# Residue by Residue: A Minibinder against a Vibrio DUF2543 Family Protein

The target is a DUF2543 family protein from Vibrio; the chain used here may be one domain of a longer protein. The binder is a 79-residue minibinder that meets it with two helices joined by a loop. Structures and outcomes alike are computed: each change in binding is a prediction, and no measurement has confirmed it.

Target sequence: MNESRTPQQNELMDKYYRPVNGSQQRSYDARTDLESHIMKVISKLEYSIDLFDDAIFSATEELESIDMDGQRKEDLLEVIHSLECDKSDFENQKICIERGMEEMCDRFEIETD

Starting binder sequence: SSKKKDKKKSKIMKVRKKIAKTMKQIREDLKKIVELLERIIKKIGDTDEDDELKEALEKFIKLLKKLLAEFKDKAKDKD

This is the structural model for those sequences.
């Protein structure tokens, strides 16, 4: 069990792992720039997922209309299916990117722990 | 009622256009991320001390390149 660390030991670990020189600062800046771009992608995927949800809700409400003919219903079902597939793809891509970012950050920040 | 149906179709079309624009932006950001990762790997070089970091970066690059290809194909389908 790795529960032998005291609060004082954890405080010392935090202090010694912060970058304090120019070489560490350049590595820290490159990591921060990479994380910023990854977070931009994640945010845009989330925005797109919200847009898919809005379109799916709107199309589903129209599908439940009583005065819509059969051809329009079939066309709308294809649109809804396409939107749901695209949303699922974006959700999977977001998850893959989040997992990749987490694995990479673990290697950058906490490999000595 | 015709105007109502045109308005709903326009709303779905407007959302699709926003998503297509966002897909292009995502592709651009992914390209920047791949370029950054490749530069980091180049700076690491052949040092054996960073093999685990290099492997993680290479795996992430493979993932992002696969996603870039998927976004390119979807952009063609949306056109």
């Amino acid at each position: 069990m790795n529960e032998s660390r005291t609060p004082q030991q954890n405080e010392l670990m935090d202090k010694y792992y912060r970058p304090v020189n120019g070489s560490q600062q350049r590595s820290y800046d490159a990591r921060t720039d990479l994380e910023s771009h990854i977070m931009k992608v994640i945010s845009k995927l989330e925005y797109s997922i919200d847009l898919f949800d809005d379109a799916i809700f709107s199309a589903t409400e129209e599908l439940e209309s009583i005065d819509m003919d059969g051809q329009r219903k079939e066309d709308l079902l294809e649109v809804i299916h396409s939107l749901e597939c695209d949303k699922s793809d974006f959700e999977n891509q977001k998850i893959c990117i989040e997992r990749g970012m987490e694995e990479m950050c673990d290697r950058f920040e906490i490999e000595t722990d | 009622s015709s105007k109502k149906k045109d308005k709903k179709k326009s709303k779905i079309m407007k959302v699709r256009k926003k998503i297509a624009k966002t897909m292009k932006q995502i592709r651009e950001d992914l390209k920047k991320i791949v370029e950054l990762l490749e530069r980091i790997i180049k700076k690491i070089g052949d040092t054996d001390e960073d093999d685990e970091l290099k492997e993680a970066l290479e795996k992430f690059i493979k993932l992002l390149k696969k996603l870039l290809a998927e976004f390119k194909d979807k952009a063609k389908d949306k056109d």

The target's site is entirely helical. It mixes oily residues, such as Leu34, Ile38, Leu51, Phe90, Ile97 and Phe108, with charged ones, such as Asp33, Lys44, Asp89, Glu103 and Arg107. In the starting model, the binder's helix 1 runs along target residues 33 to 59, while helix 2 lies mainly against residues 89 to 108.

Each trial applies its replacements to the parent, meaning the best design so far. The parent changes only when a variant is predicted to beat it.

## Trial 1: R16W/T22Q/L30I

All three positions are on helix 1. In the parent, binder Arg16 only grazes target Ser82 and Leu83, Thr22 sits against Lys44, and Leu30 covers Val41.

Given R16W/T22Q/L30I, the variant is expected to equal the parent in binding the target, so the parent stays. Trp16 now reaches target Phe52, Gln22 moves from Lys44 to Tyr47, and Ile30 still covers Val41. Elsewhere, binder Ile40 loses Phe108. Gains and losses may simply offset each other.

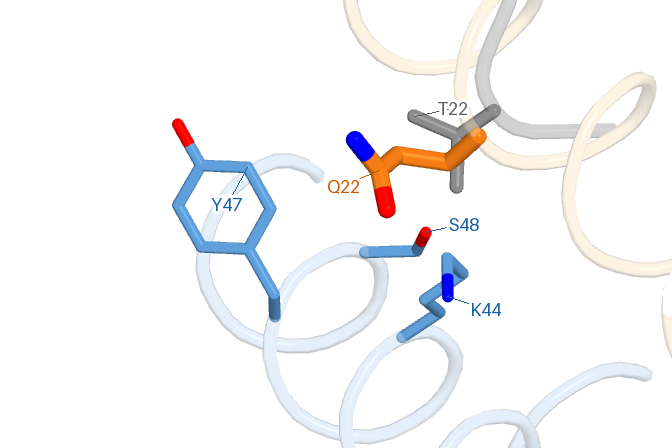
T22Q on the binder, with the old side chain in gray, the new one in orange and target residues Lys44, Tyr47 and Ser48 in blue. Dashes in these pictures mark polar contacts in a single prediction; only those that persist from model to model count as bonds in the text.

## Trial 2: K18R/Q25L

Both residues are on helix 1. Binder Lys18 lies along target Leu51, and Gln25 lies against Lys44.

The predicted interaction between the target and the K18R/Q25L variant is unaffected, and the parent is kept. Arg18 still meets Leu51 and Leu25 still meets Lys44. The first replacement preserves positive charge, which probably makes it a mild change.

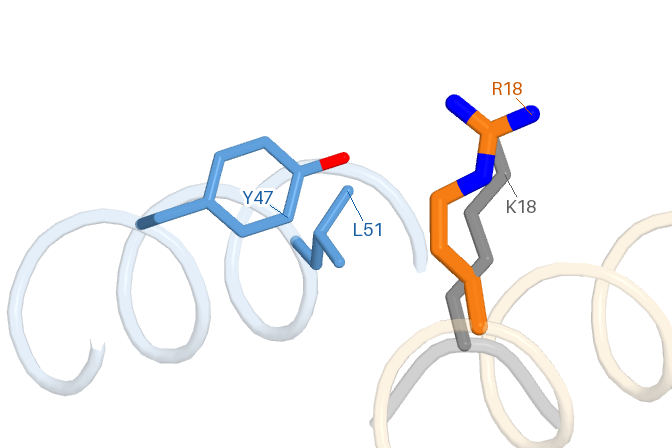
K18R on the binder, shown with target residues Tyr47 and Leu51.

## Trial 3: K4F/I33A

Binder Lys4, in the leading loop, has no lasting contact with the target. Ile33, on helix 1, rests on target His37 and Ile38.

Following K4F/I33A, the modelled complex shows far better binding, and both replacements enter the parent. Phe4 still contacts nothing on the target, and Ala33 makes only light contact with Leu34, His37 and Ile38. Nearby, binder Asp29 gains a hydrogen bond to His37. A smaller side chain may suit position 33, but the two replacements are not separated.

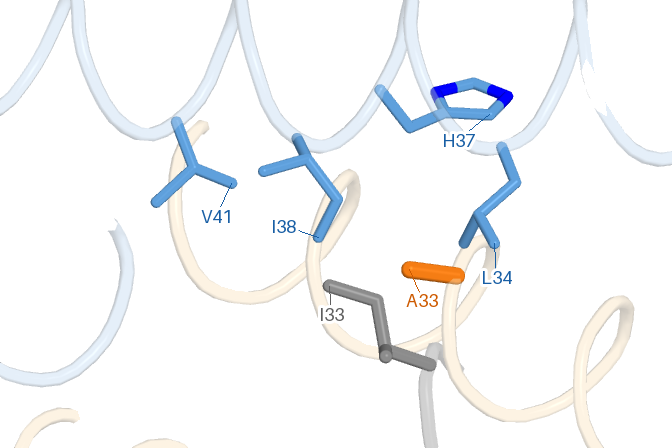
I33A on the binder, shown with target residues Leu34, His37, Ile38 and Val41.

## Trial 4: A33R/E52D/L67M

Binder Ala33 lightly touches target Leu34, His37 and Ile38. On helix 2, Glu52 sits near the like-charged Glu111, and Leu67 covers Gln93 and Ile97.

Tagged A33R/E52D/L67M, the binder is now predicted to bind the target far less readily; the parent stands. The model gives no pose reliable enough for reading the new contacts. Arginine's bulk and charge at position 33 are a plausible cause, though the other two replacements could contribute.

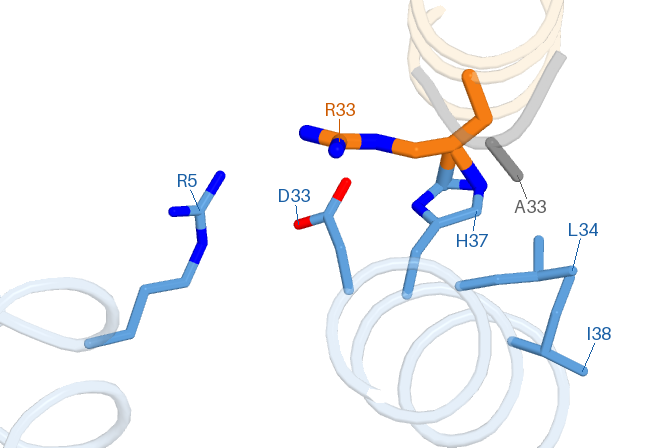
A33R on the binder, shown with target residues Arg5, Asp33, Leu34, His37 and Ile38.

## Trial 5: I19L/K74I

Binder Ile19, on helix 1, rests against target Leu51 and Phe52. Lys74, near the end of helix 2, forms a salt bridge with Asp89.

With I19L/K74I in place, predicted binding falls, and the parent is retained. Leu19 keeps both neighbors and adds Ser48. Ile74 turns to Phe90 but cannot pair with Asp89, since it carries no charge. That lost pairing is a likely cost.

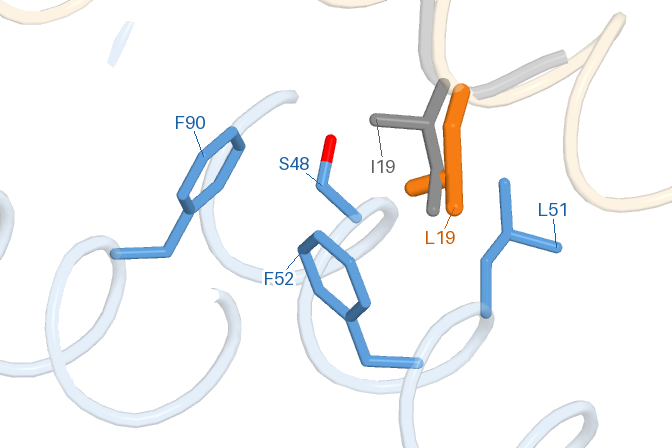
I19L on the binder, shown with target residues Ser48, Leu51, Phe52 and Phe90.

## Trial 6: L53M/F60T

Both positions are on helix 2. Binder Leu53 covers target Phe108, while Phe60 fills a broad patch formed by Ile38, Gly100, Met101 and Met104.

With L53M/F60T, predicted binding weakens greatly, leaving the parent unchanged. Met53 still covers Phe108, but Thr60 keeps only Met104. The small, polar threonine probably cannot replace the large aromatic ring, although the pair was tested together.

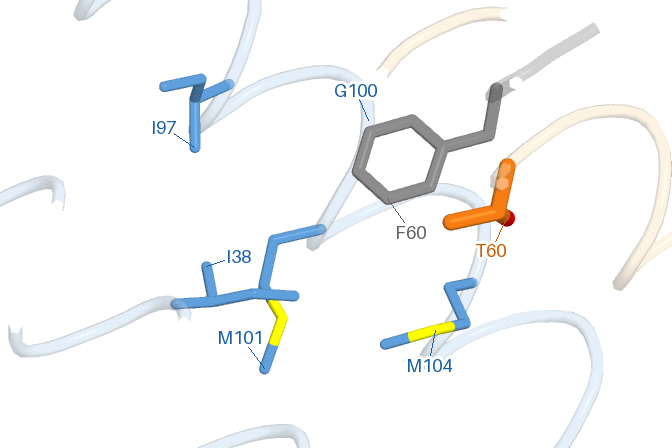
F60T on the binder, shown with target residues Ile38, Ile97, Gly100, Met101 and Met104.

## Trial 7: A20V/M23S

These are neighboring helix 1 positions. Binder Ala20 makes no lasting contact with the target, and Met23 lies on Phe90.

Given A20V/M23S, the variant is expected to surpass the parent in binding the target, so both replacements are carried forward. Val20 remains out of contact and Ser23 merely brushes Phe90, while binder Ile19 gains Ser48. These contacts do not explain the gain.

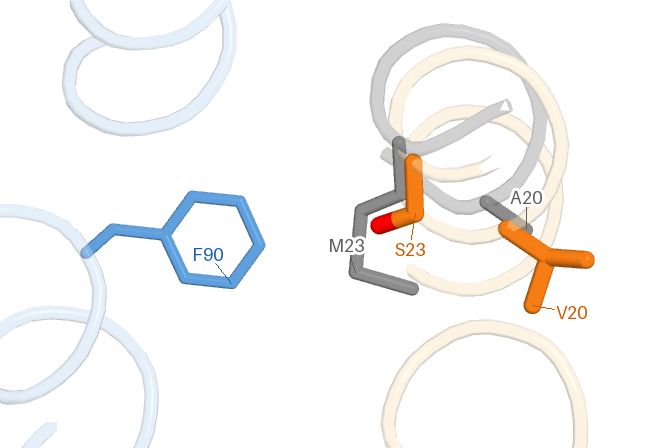
M23S and A20V on the binder, shown with target residue Phe90.

## Trial 8: I12T/V15K

Early in helix 1, binder Ile12 makes slight contact with target Ala59 and Val79, and Val15 nestles against Leu51 and Ala55.

The predicted interaction between the target and the I12T/V15K variant suffers badly, and the parent remains. Thr12 touches Ala55, Ser58 and Ala59 only lightly. Lys15 leaves Leu51 but forms a salt bridge with Asp54. Elsewhere, binder Arg16 loses its salt bridge with Asp86. Polar threonine may suit this partly oily edge poorly, but the pair hides each replacement's share.

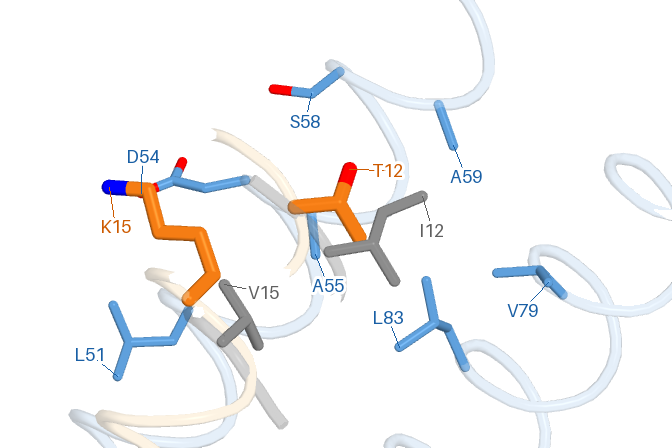
V15K and I12T on the binder, shown with target residues Leu51, Asp54, Ala55, Ser58, Ala59, Val79 and Leu83.

## Trial 9: I12V/L57W/K59H

Binder Ile12 again has only slight contact with target Ala59 and Val79. On helix 2, Leu57 covers Met104 and Lys59 forms a salt bridge with Glu103.

Following I12V/L57W/K59H, the modelled complex shows unchanged binding; the parent is not replaced. Val12 settles on Val79 and Leu83, and the large Trp57 spans Leu34, Met104 and Phe108. His59 loses contact with the target. The wider oily coverage may compensate for the missing charge pair.

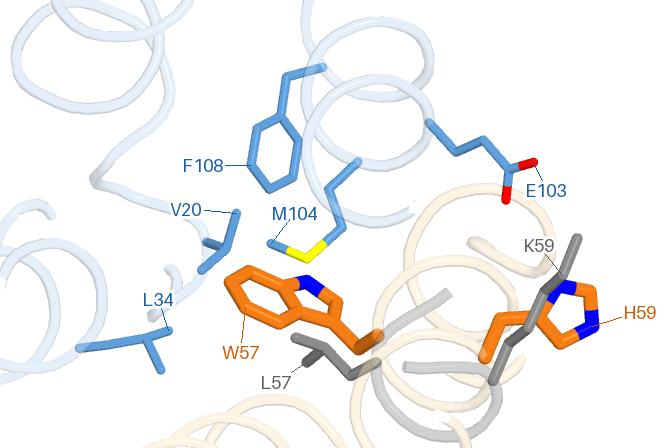
L57W and K59H on the binder, shown with target residues Val20, Leu34, Glu103, Met104 and Phe108.

## Trial 10: I19L/L63T/K74I

Binder Ile19 now covers target Ser48, Leu51, Phe52 and Phe90. Leu63, on helix 2, faces Cys96, and Lys74 pairs with Asp89 while lying along Phe90.

Tagged I19L/L63T/K74I, the binder is now predicted to bind the target far less readily, so the parent holds. Leu19 loses Phe90, Thr63 still meets Cys96, and Ile74 keeps Phe90 without the salt bridge. As in trial 5, losing the charge at position 74 may hurt; L63T's share is not isolated.

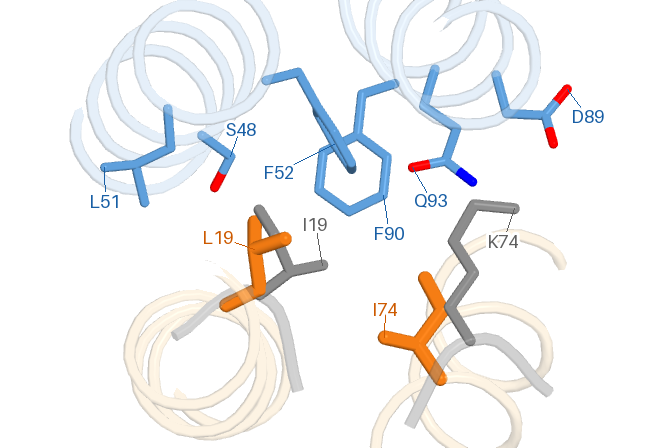
I19L and K74I on the binder, shown with target residues Ser48, Leu51, Phe52, Asp89, Phe90 and Gln93.

## Trial 11: I12T/L36N

Both positions are on helix 1. Binder Ile12 lightly touches target Ala59 and Val79, and Leu36 sits against Asp33 and Leu34.

With I12T/L36N in place, predicted binding falls sharply, and the parent is unchanged. The modelled pose is too uncertain to yield trustworthy new contacts. Both replacements exchange an oily side chain for a polar one, a possible cost that cannot be divided between them.

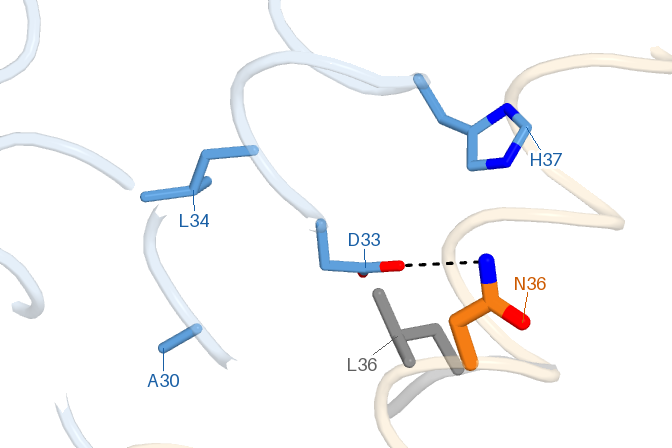
L36N on the binder, shown with target residues Ala30, Asp33, Leu34 and His37.

## Trial 12: Q25E/R39I/A56I

Binder Gln25 lies against target Lys44, and Arg39, farther along helix 1, has no lasting contact. Ala56, on helix 2, meets Arg107.

With Q25E/R39I/A56I, predicted binding improves, and all three replacements join the parent. Glu25 stays against Lys44, Ile39 reaches Leu12, and Ile56 covers Glu103 as well as Arg107. The added oily surface at positions 39 and 56 may help, but no variant separates the three.

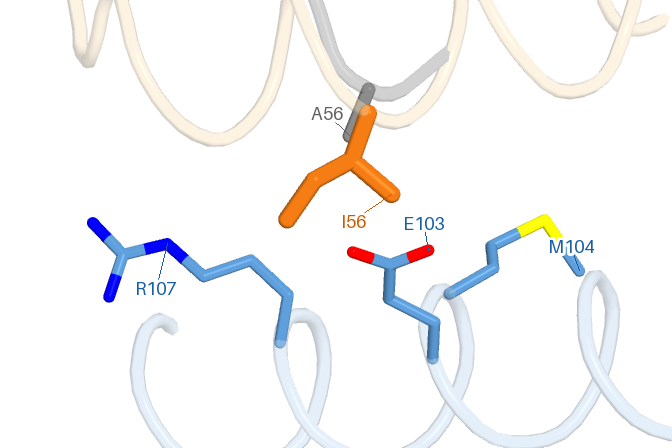
A56I, with the old binder laid onto the new pose, shown with target residues Glu103, Met104 and Arg107.

## Trial 13: E25L/L36E

Binder Glu25 lies against target Lys44. Leu36 now rests among Tyr16, Ala30, Asp33 and Leu34.

Given E25L/L36E, the variant is expected to equal the parent in binding the target, and the parent stays. Leu25 keeps Lys44. Glu36 keeps Asp33 and Leu34 but places like charges close together at Asp33, and binder Asp29 loses its hydrogen bond to His37. The contacts alone would suggest a loss, so they do not account for the level result.

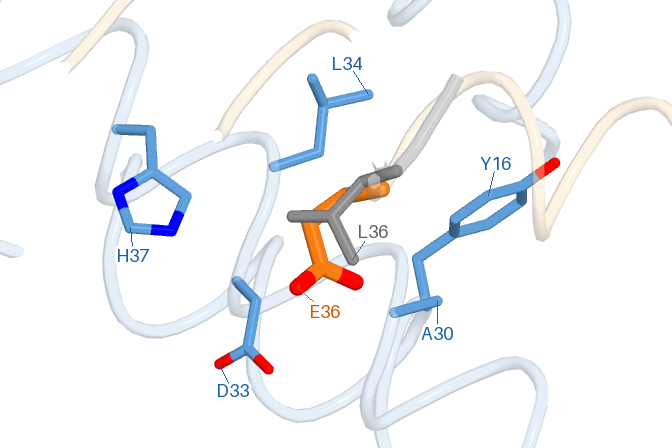
L36E on the binder, shown with target residues Tyr16, Ala30, Asp33, Leu34 and His37.

## Trial 14: D29E/F71Q

On helix 1, binder Asp29 hydrogen-bonds to target His37, lies against Lys40 and forms a salt bridge with Lys44. Phe71, on helix 2, covers Leu45, Phe90 and Gln93.

The predicted interaction between the target and the D29E/F71Q variant is unaffected, and the parent is kept. Glu29 retains His37 and Lys40, while binder Glu25 takes over the salt bridge with Lys44. Gln71 loses Leu45 but keeps Phe90 and hydrogen-bonds to Gln93. Preserving the negative charge at position 29 probably softens the change.

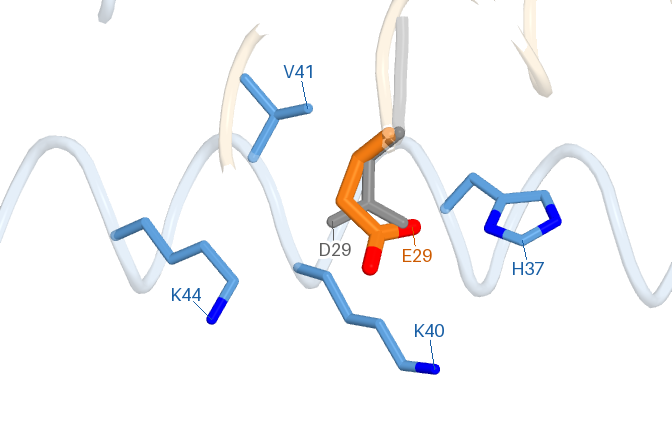
D29E on the binder, shown with target residues His37, Lys40, Val41 and Lys44.

## Trial 15: D6A/V15K/F71Q

Binder Asp6, in the leading loop, has no lasting target contact. Val15 covers target Leu51 and Ala55, and Phe71 covers Leu45, Phe90 and Gln93.

Following D6A/V15K/F71Q, the modelled complex shows unchanged binding, so the parent remains. Ala6 is still out of contact. Lys15 gives up Leu51 for a salt bridge with Asp54, and Gln71 again pairs with Gln93 while touching Phe90. New polar contacts may balance the lost oily ones.

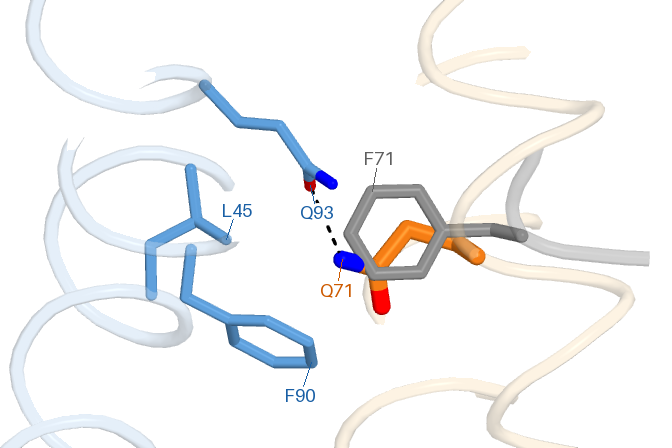
F71Q on the binder, shown with target residues Leu45, Phe90 and Gln93.

## Trial 16: V15K/D29E/E35K

All three positions are on helix 1. Binder Val15 covers target Leu51 and Ala55; Asp29 engages His37, Lys40 and Lys44; Glu35 has no lasting contact.

Tagged V15K/D29E/E35K, the binder is now predicted to bind the target as before, and the parent is not replaced. Lys15 pairs with Asp54, Glu29 keeps His37 and Lys40, and Glu25 again pairs with Lys44. Lys35 stays out of contact. Opposite charges meeting at Asp54 and Lys44 may offset what is lost.

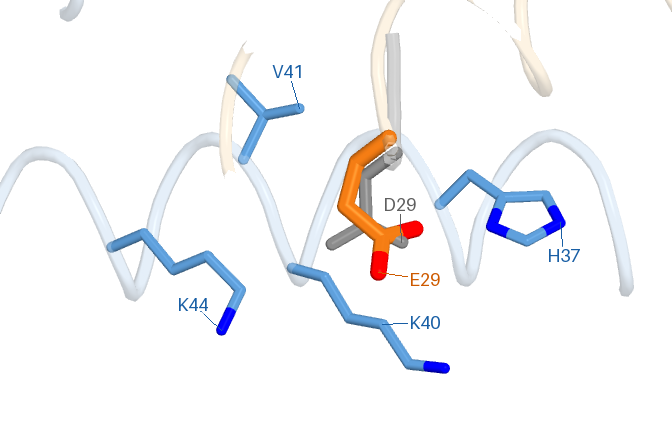
D29E on the binder, shown with target residues His37, Lys40, Val41 and Lys44.

## The Final Design

The overall best is the parent formed in trial 12. It carries K4F, A20V, M23S, Q25E, I33A, R39I and A56I, and is predicted to bind far better than the starting design.

Final binder sequence: SSKFKDKKKSKIMKVRKKIVKTSKEIREDLKKAVELLEIIIKKIGDTDEDDELKEILEKFIKLLKKLLAEFKDKAKDKD

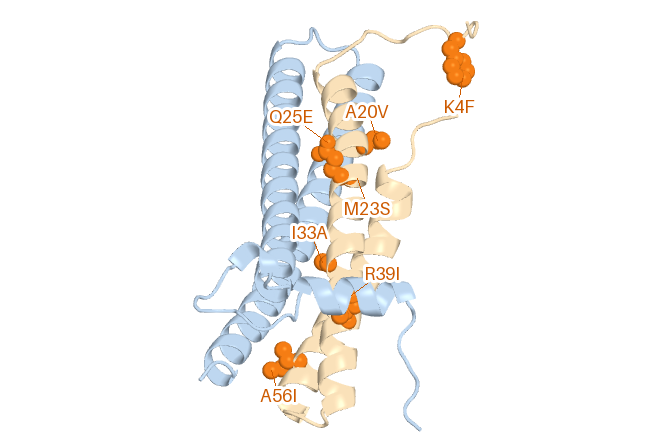
The whole final complex, with the target in pale blue, the binder in pale orange and the side chains that differ from the start as orange spheres.

## What This Target Wants from a Binder

The predictions favor an oily core with charges placed around it. On helix 2, position 60 appears to want a large aromatic side chain that can cover Ile38, Ile97, Gly100, Met101 and Met104; threonine there accompanies a large predicted loss. Leucine at 57 and 63 also serves this core. Tryptophan at 57 is tolerated in its one combination, whereas threonine at 63 appears only in a much weaker one.

On helix 1, position 33 seems to favor small alanine over isoleucine or arginine, though each comparison includes other replacements. Position 12 is safer oily: both threonine variants do badly in company, while valine holds level. Leucine at 36 fits its pocket, but the evidence is mixed, since asparagine accompanies a large loss and glutamate does not. Isoleucine at 39 and 56 is favored only as part of a trio.

For charge, an acid at 29 suits His37, Lys40 and Lys44, and aspartate and glutamate both serve. Lysine at 74 suits Asp89 and Asp86; both variants with isoleucine there are predicted to be weaker, always alongside I19L. Position 15 accepts valine or lysine, and position 71 accepts phenylalanine or glutamine, at least in the combinations tried.

The main things to avoid, then, are shrinking the aromatic at 60, adding bulk and charge at 33, and removing the positive charge at 74.